Side chain swaps in a nanobody against the C2 domain of phospholipase C epsilon

The target is the C2 domain of Caenorhabditis elegans 1-phosphatidylinositol 4,5-bisphosphate phosphodiesterase epsilon-1: LLYNKFLPLSKDIAGHSALLLNLTIISGQHVYPNTHYASLYVEIEVIGIHNDCVREKSKVVQRNSVNPIWNHTTQLRIACVDLAFLRIAVCDSGQNGRVVAHRVVPVKCIRPGFRHLPLRTPTNLPI

The starting binder is a 113-residue nanobody: DVQLQASGGGSVQAGGSLRLSCVASQNVYSYFYVGWYRQVPGSQRERVALILDDYTAYAGSVEGRFTISRDNAKNSIYLQMNNLKPEDSAVYYCRARDGGDYWGQGTQVTVSS

Predicted structure:
Amino acid sequence: LLYNKFLPLSKDIAGHSALLLNLTIISGQHVYPNTHYASLYVEIEVIGIHNDCVREKSKVVQRNSVNPIWNHTTQLRIACVDLAFLRIAVCDSGQNGRVVAHRVVPVKCIRPGFRHLPLRTPTNLPI
Amino acid sequence: DVQLQASGGGSVQAGGSLRLSCVASQNVYSYFYVGWYRQVPGSQRERVALILDDYTAYAGSVEGRFTISRDNAKNSIYLQMNNLKPEDSAVYYCRARDGGDYWGQGTQVTVSS
């Protein structure tokens, strides 16, 4: 479950769409098949032009892999929205941050408000 | 640790083609991110092409001329480069990510007029 709020910056950057994204990662639901008590955190990453790349981690929620609540809020400044992707990864603190589920979305496709983001397991490579 | 071995570089005249290859030491099935970067001395590495889960993205300067692909059976990532221009001359690096971030050693591409 995500909450986001857009604050566009594009008027000051000629020829490029720019964005200030206020993103809250609220909670997960059934994010780790086959276990109920992993200690999980979320990693938020922007993949884009060099100056837009950022990586950030939430707090760890102990021993709850069914419905962890992170309530992690961040501001992401993205100068070139058209080239940017947002990656949300759920990581297992007890396994050195092993990614158990993730999703990549183009930043330009993110809409304001509450969203449910379906995640993928680490083995779902492109066909 | 994953090792990436890049090859296929060389010298070619403008308008020519090259195919770069990058072989991974382990199966690439777990990589959500595979890509090619290039670097001219004195500049930062720039993203040329990537496959990111279901998405493919290219730098504007190479779109329509370059094609990234992967072959999971051969643990390989490719960059087909057509209609090469002198400004495409650079060292090309492959990159792959799963939870780690792995880079190839680079392969030189030189395009002469």

The site lies mostly on target strands, where hydrophobic I47, F85 and V104 sit among polar E45, R87 and H102, with R120 and N124 on a loop. Numbering is sequential along each chain, not by an antibody scheme. All structures and outcomes here are computed, and none has been measured.

Binder G99, in CDR3, has no steady contact with the target. Would the swap G99Q give a firmer hold? Yes, the predicted hold is firmer, and this becomes the best design so far. The glutamine rests against target V99 and hydrogen bonds to its backbone, probably adding an anchor that glycine lacks the side chain to provide.

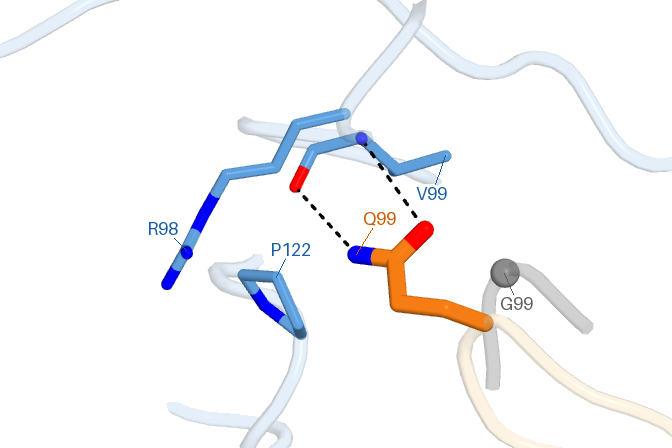
G99Q beside target R98, V99 and P122, with the old residue gray, the new one orange and the target's residues blue. Dashes in these pictures mark polar contacts in a single prediction; only those that persist from model to model count as bonds in the text.

Binder Y33, in CDR1, lies against target I47, while D54, in CDR2, forms a salt bridge with target R120. Does Y33E+D54I bind better or worse than the best design so far? Far worse, by prediction. E33 only grazes I47 and I54 has no steady partner, though binder Q99 gains contact with target R98. Lost hydrophobic cover and the lost charge pair could both contribute.

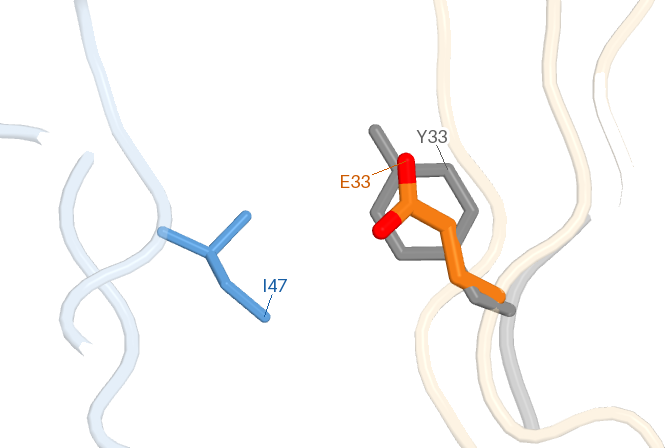
Y33E beside target I47.

Binder D53, in CDR2, hydrogen bonds to target H102 and leans on V104. Is the binder improved by D53N? It appears not; predicted binding worsens. Asparagine merely brushes target H102, V104 and N124. The amide seems unable to keep aspartate's hydrogen bond despite its similar size.

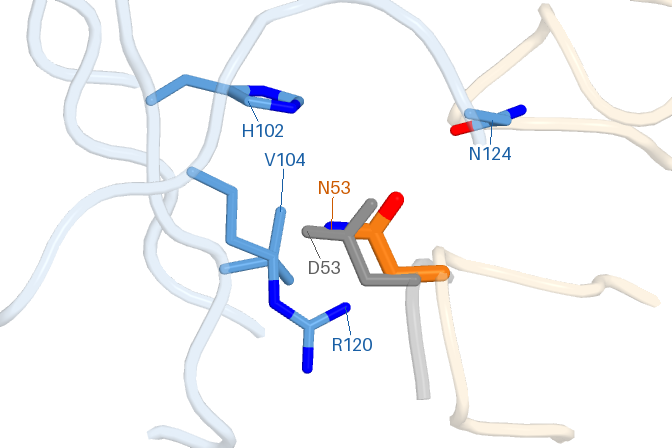
D53N among target H102, V104, R120 and N124.

Binder F32, in CDR1, sits against target R87 and H102. Would F32L grip more firmly? No, the predicted grip is far weaker. The binder cannot be placed reliably, so its new contacts are unknown. A flat ring may suit the flat faces of arginine and histidine better than a branched chain does.

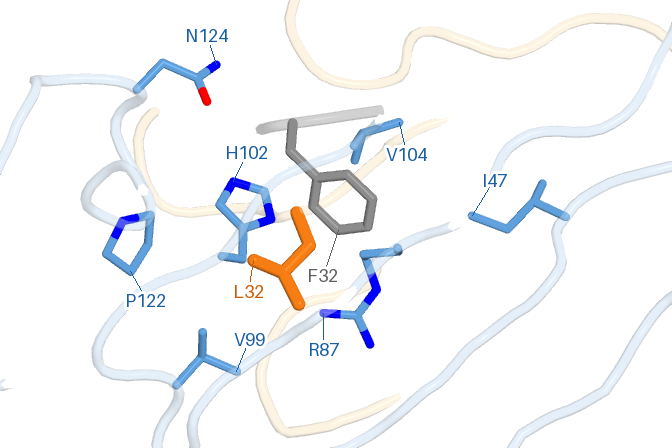
F32L among target I47, R87, V99, H102, V104, P122 and N124.

Binder Q99 touches target V99 and bonds to its backbone. Is Q99L better or worse? Much worse; computed binding drops sharply. Leucine nestles against target R98 and V99, but its side chain cannot hydrogen bond, which suggests that glutamine's polar tip matters more than filling the space.

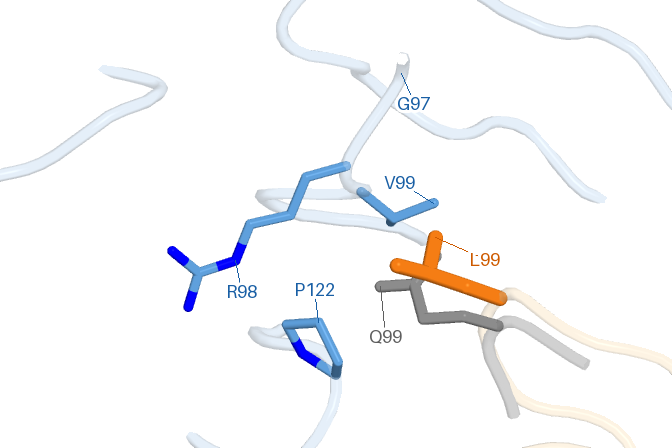
Q99L beside target G97, R98, V99 and P122.

Does F32Y, which adds a hydroxyl to the binder ring lying on target R87 and H102, improve the design? It appears not; modelled binding worsens. Tyrosine keeps that packing and hydrogen bonds to target E45 and R87. However, binder framework R47 and CDR3 Q99 lose their bonds to the backbone of target L83 and V99, respectively. Accommodating the hydroxyl may shift the binder.

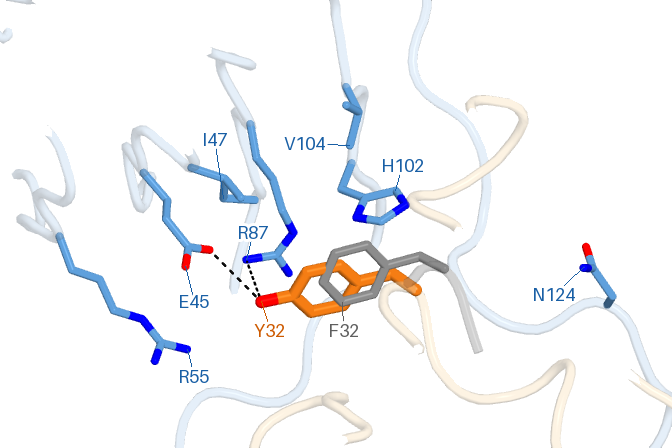
F32Y among target E45, I47, R55, R87, H102, V104 and N124.

Binder F32 meets target R87 and H102, and binder Q99 bonds to target V99. Would F32L+Q99R hold on more tightly? No, far less tightly in the prediction. No dependable binding position emerges. F32L is already very costly alone, so the arginine's effect is unclear.

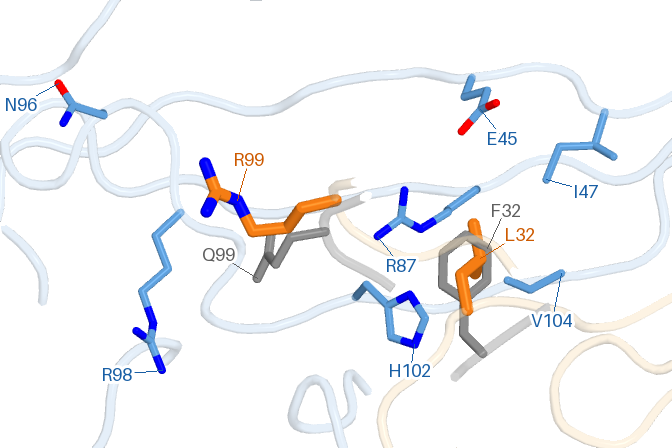
F32L+Q99R laid onto the earlier design's pose, near target E45, I47, R87, N96, R98, H102 and V104.

Binder Y31, in CDR1, has no steady partner, while its neighbor F32 rests on target R87 and H102. Does Y31F+F32T bind better or worse? Far worse, as computed, and how it would sit is uncertain. Loss of the ring at 32 is the likelier cause, though this pair does not separate the swaps.

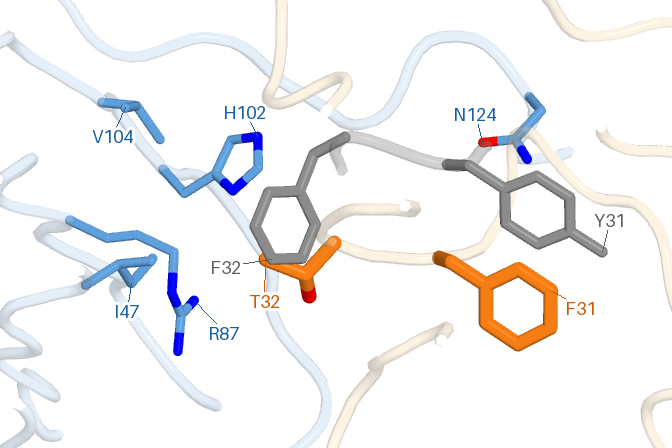
Y31F+F32T near target I47, R87, H102, V104 and N124.

Binder Y29, in CDR1, skims target T123, and binder D54 pairs with target R120. Is Y29W+D54M an improvement? It appears not; predicted binding falls steeply. Neither new residue keeps a steady contact. Methionine cannot replace the salt bridge, but the bulky tryptophan may share the blame.

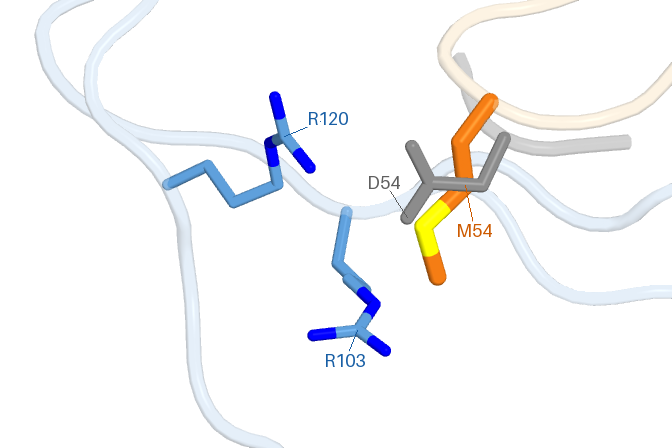
D54M beside target R103 and R120.

Would D53G, removing the binder side chain that bonds to target H102 and touches V104, strengthen the hold? No, the modelled hold is weaker. Glycine makes only glancing contact with target N124. As with D53N, binder Q99 picks up target R98, apparently too little to offset the loss.

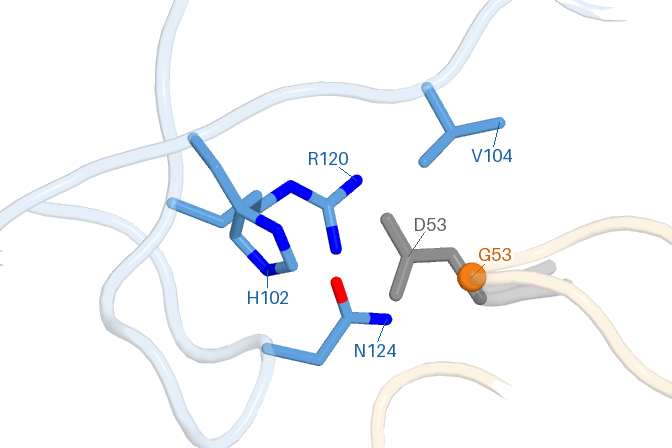
D53G among target H102, V104, R120 and N124.

Binder F32 covers target R87 and H102, while binder L52, in CDR2, fits against target I47, F85 and V104. Is F32D+L52F better or worse? Predicted binding is far worse, with no trustworthy arrangement of the complex. An acid might seem a match for R87, but it sacrifices the ring, and phenylalanine may crowd position 52. Either could be responsible.

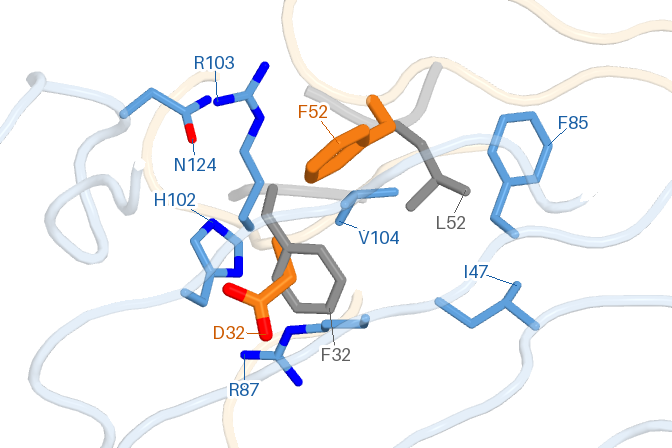
F32D+L52F laid onto the earlier design's pose, near target I47, F85, R87, H102, R103, V104 and N124.

Does F32T alone, replacing the binder ring against target R87 and H102, help? It appears not; computed binding worsens greatly, and the binder's placement is unresolved. Threonine is probably too small to cover this surface, and it does heavy damage even without Y31F.

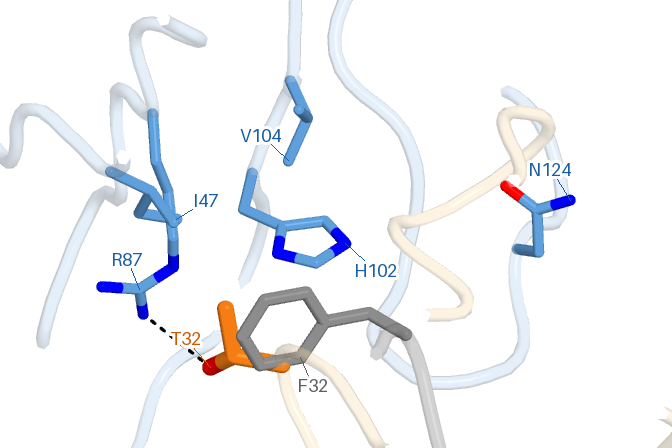
F32T among target I47, R87, H102, V104 and N124.

Binder L52 contacts target I47, F85 and V104, and binder D54 bridges to target R120. Would L52M+D54N hold more firmly? No, it is expected to hold far less firmly. The modelled complex is too uncertain to explain why, although these mild-looking swaps both add flexibility and remove a charge.

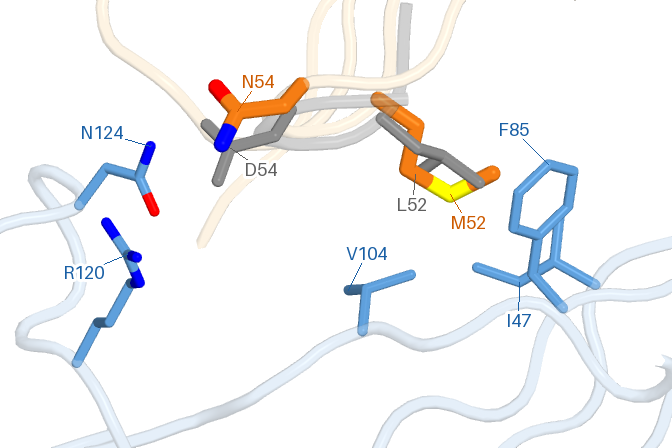
L52M+D54N near target I47, F85, V104, R120 and N124.

Binder Y33 lies on target I47, and binder A57, in CDR2, on target F85. Does Y33F+A57S bind better or worse? Better; predicted binding improves, and both swaps join G99Q in the best design so far. F33 and S57 keep the same partners. Binder R47 now presses on target L83, while binder R95 approaches the like-charged target R55. These contacts do not clearly explain the gain, and neither swap can take sole credit.

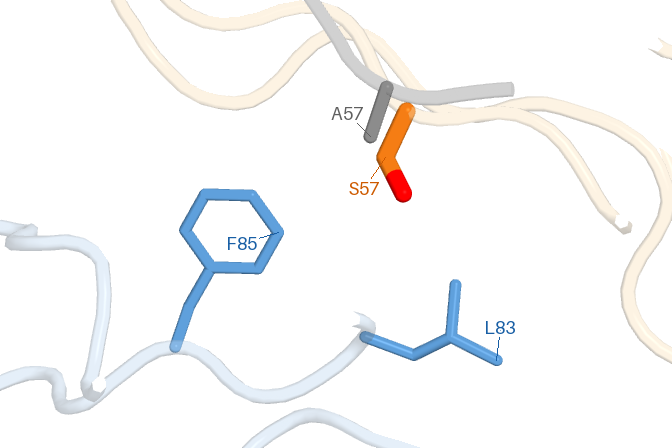
A57S beside target L83 and F85.

In this updated design, binder D53 rests against target V104 and R120. Is the binder improved by D53Q? It appears so; modelled binding strengthens, and the swap is carried forward. Glutamine lies along target R103 and V104 and hydrogen bonds to N124 and the V104 backbone. Since the shorter asparagine fares worse in the earlier design, extra reach is the likely advantage.

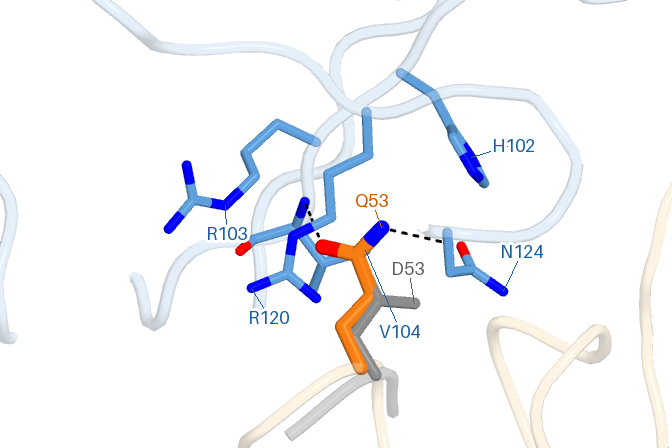
D53Q among target H102, R103, V104, R120 and N124.

Binder D54 still forms its salt bridge with target R120. Would D54N alone tighten the grip? No, the predicted grip loosens. Asparagine hydrogen bonds to target N124 instead, and that neutral bond seems a poor substitute for an acid facing arginine.

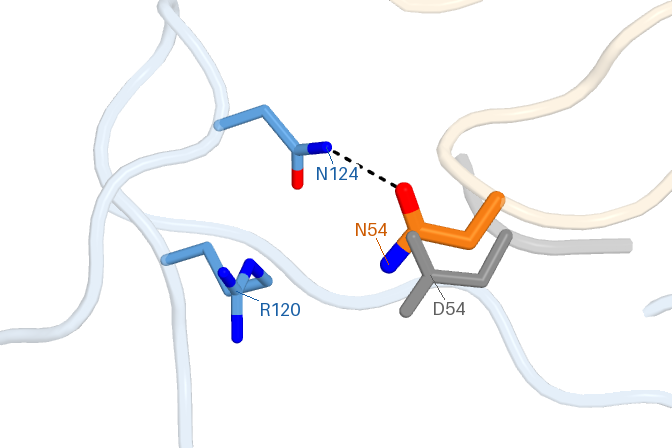
D54N beside target R120 and N124.

Binder Y31 now brushes target N124, and binder F32 contacts target R87, H102 and V104. Is Y31F+F32L better or worse than the best design so far? Far worse, by prediction. The F31 backbone bonds to N124, and L32 keeps R87 and H102 but loses V104. Binder Q99 also loses its bond to target V99. Given F32L's earlier result, the missing ring is the probable cause.

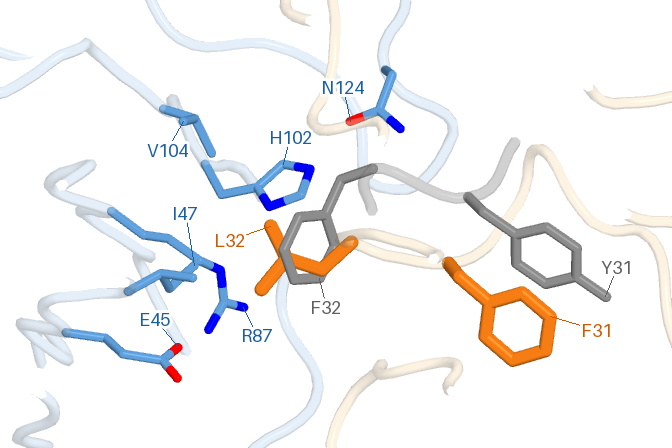
Y31F+F32L near target E45, I47, R87, H102, V104 and N124.

Does Y31W, enlarging a binder residue that only grazes target N124, improve matters? It appears not; predicted binding is about the same, and the swap is not kept. Tryptophan finds no steady partner, although binder Q99 gains a bond to the backbone of target G97. The side chain at 31 seems to contribute little.

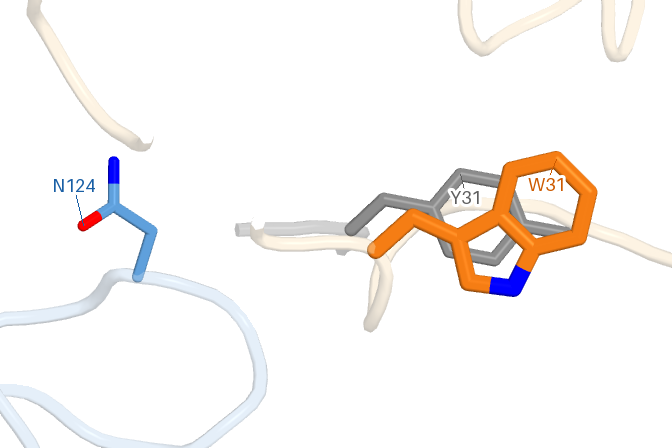
Y31W beside target N124.

The best design overall is Y33F+D53Q+A57S+G99Q, with a confidently modelled interface and far better predicted binding than the start: DVQLQASGGGSVQAGGSLRLSCVASQNVYSYFFVGWYRQVPGSQRERVALILQDYTSYAGSVEGRFTISRDNAKNSIYLQMNNLKPEDSAVYYCRARDQGDYWGQGTQVTVSS

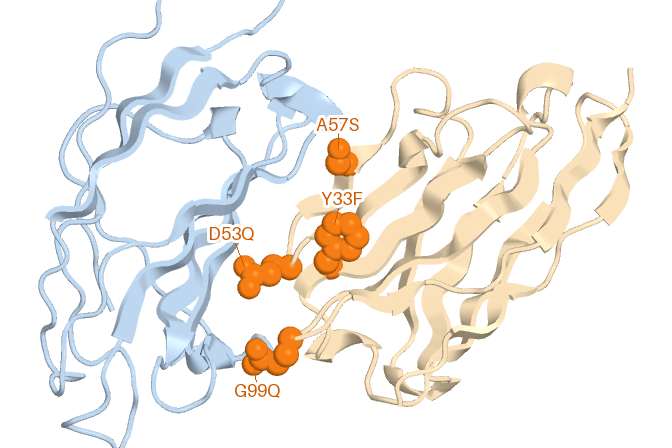
The final complex, with the target pale blue, the binder pale orange and side chains that differ from the start as orange spheres.

What does this target want from a binder? The predictions favor a hydrophobic center, with binder F32 against target R87, H102 and V104, and binder F33, L52 and Y55 covering the patch around target I47 and F85. Phenylalanine at binder 33 is favored together with serine at 57, though their separate effects are unknown.

Around that center, they favor polar side chains with enough reach or a matching charge: glutamines at binder 53 and 99 that bond to the target backbone, and an acid at 54 facing target R120. Binder R97 pairs with target E45 and binder R47 bonds to target L83, but neither is tested by a swap. The predictions argue against replacing binder F32, even with tyrosine, against removing the charge at 54, and against glycine or asparagine at 53 or leucine at 99. A larger ring at 31 brings no predicted gain.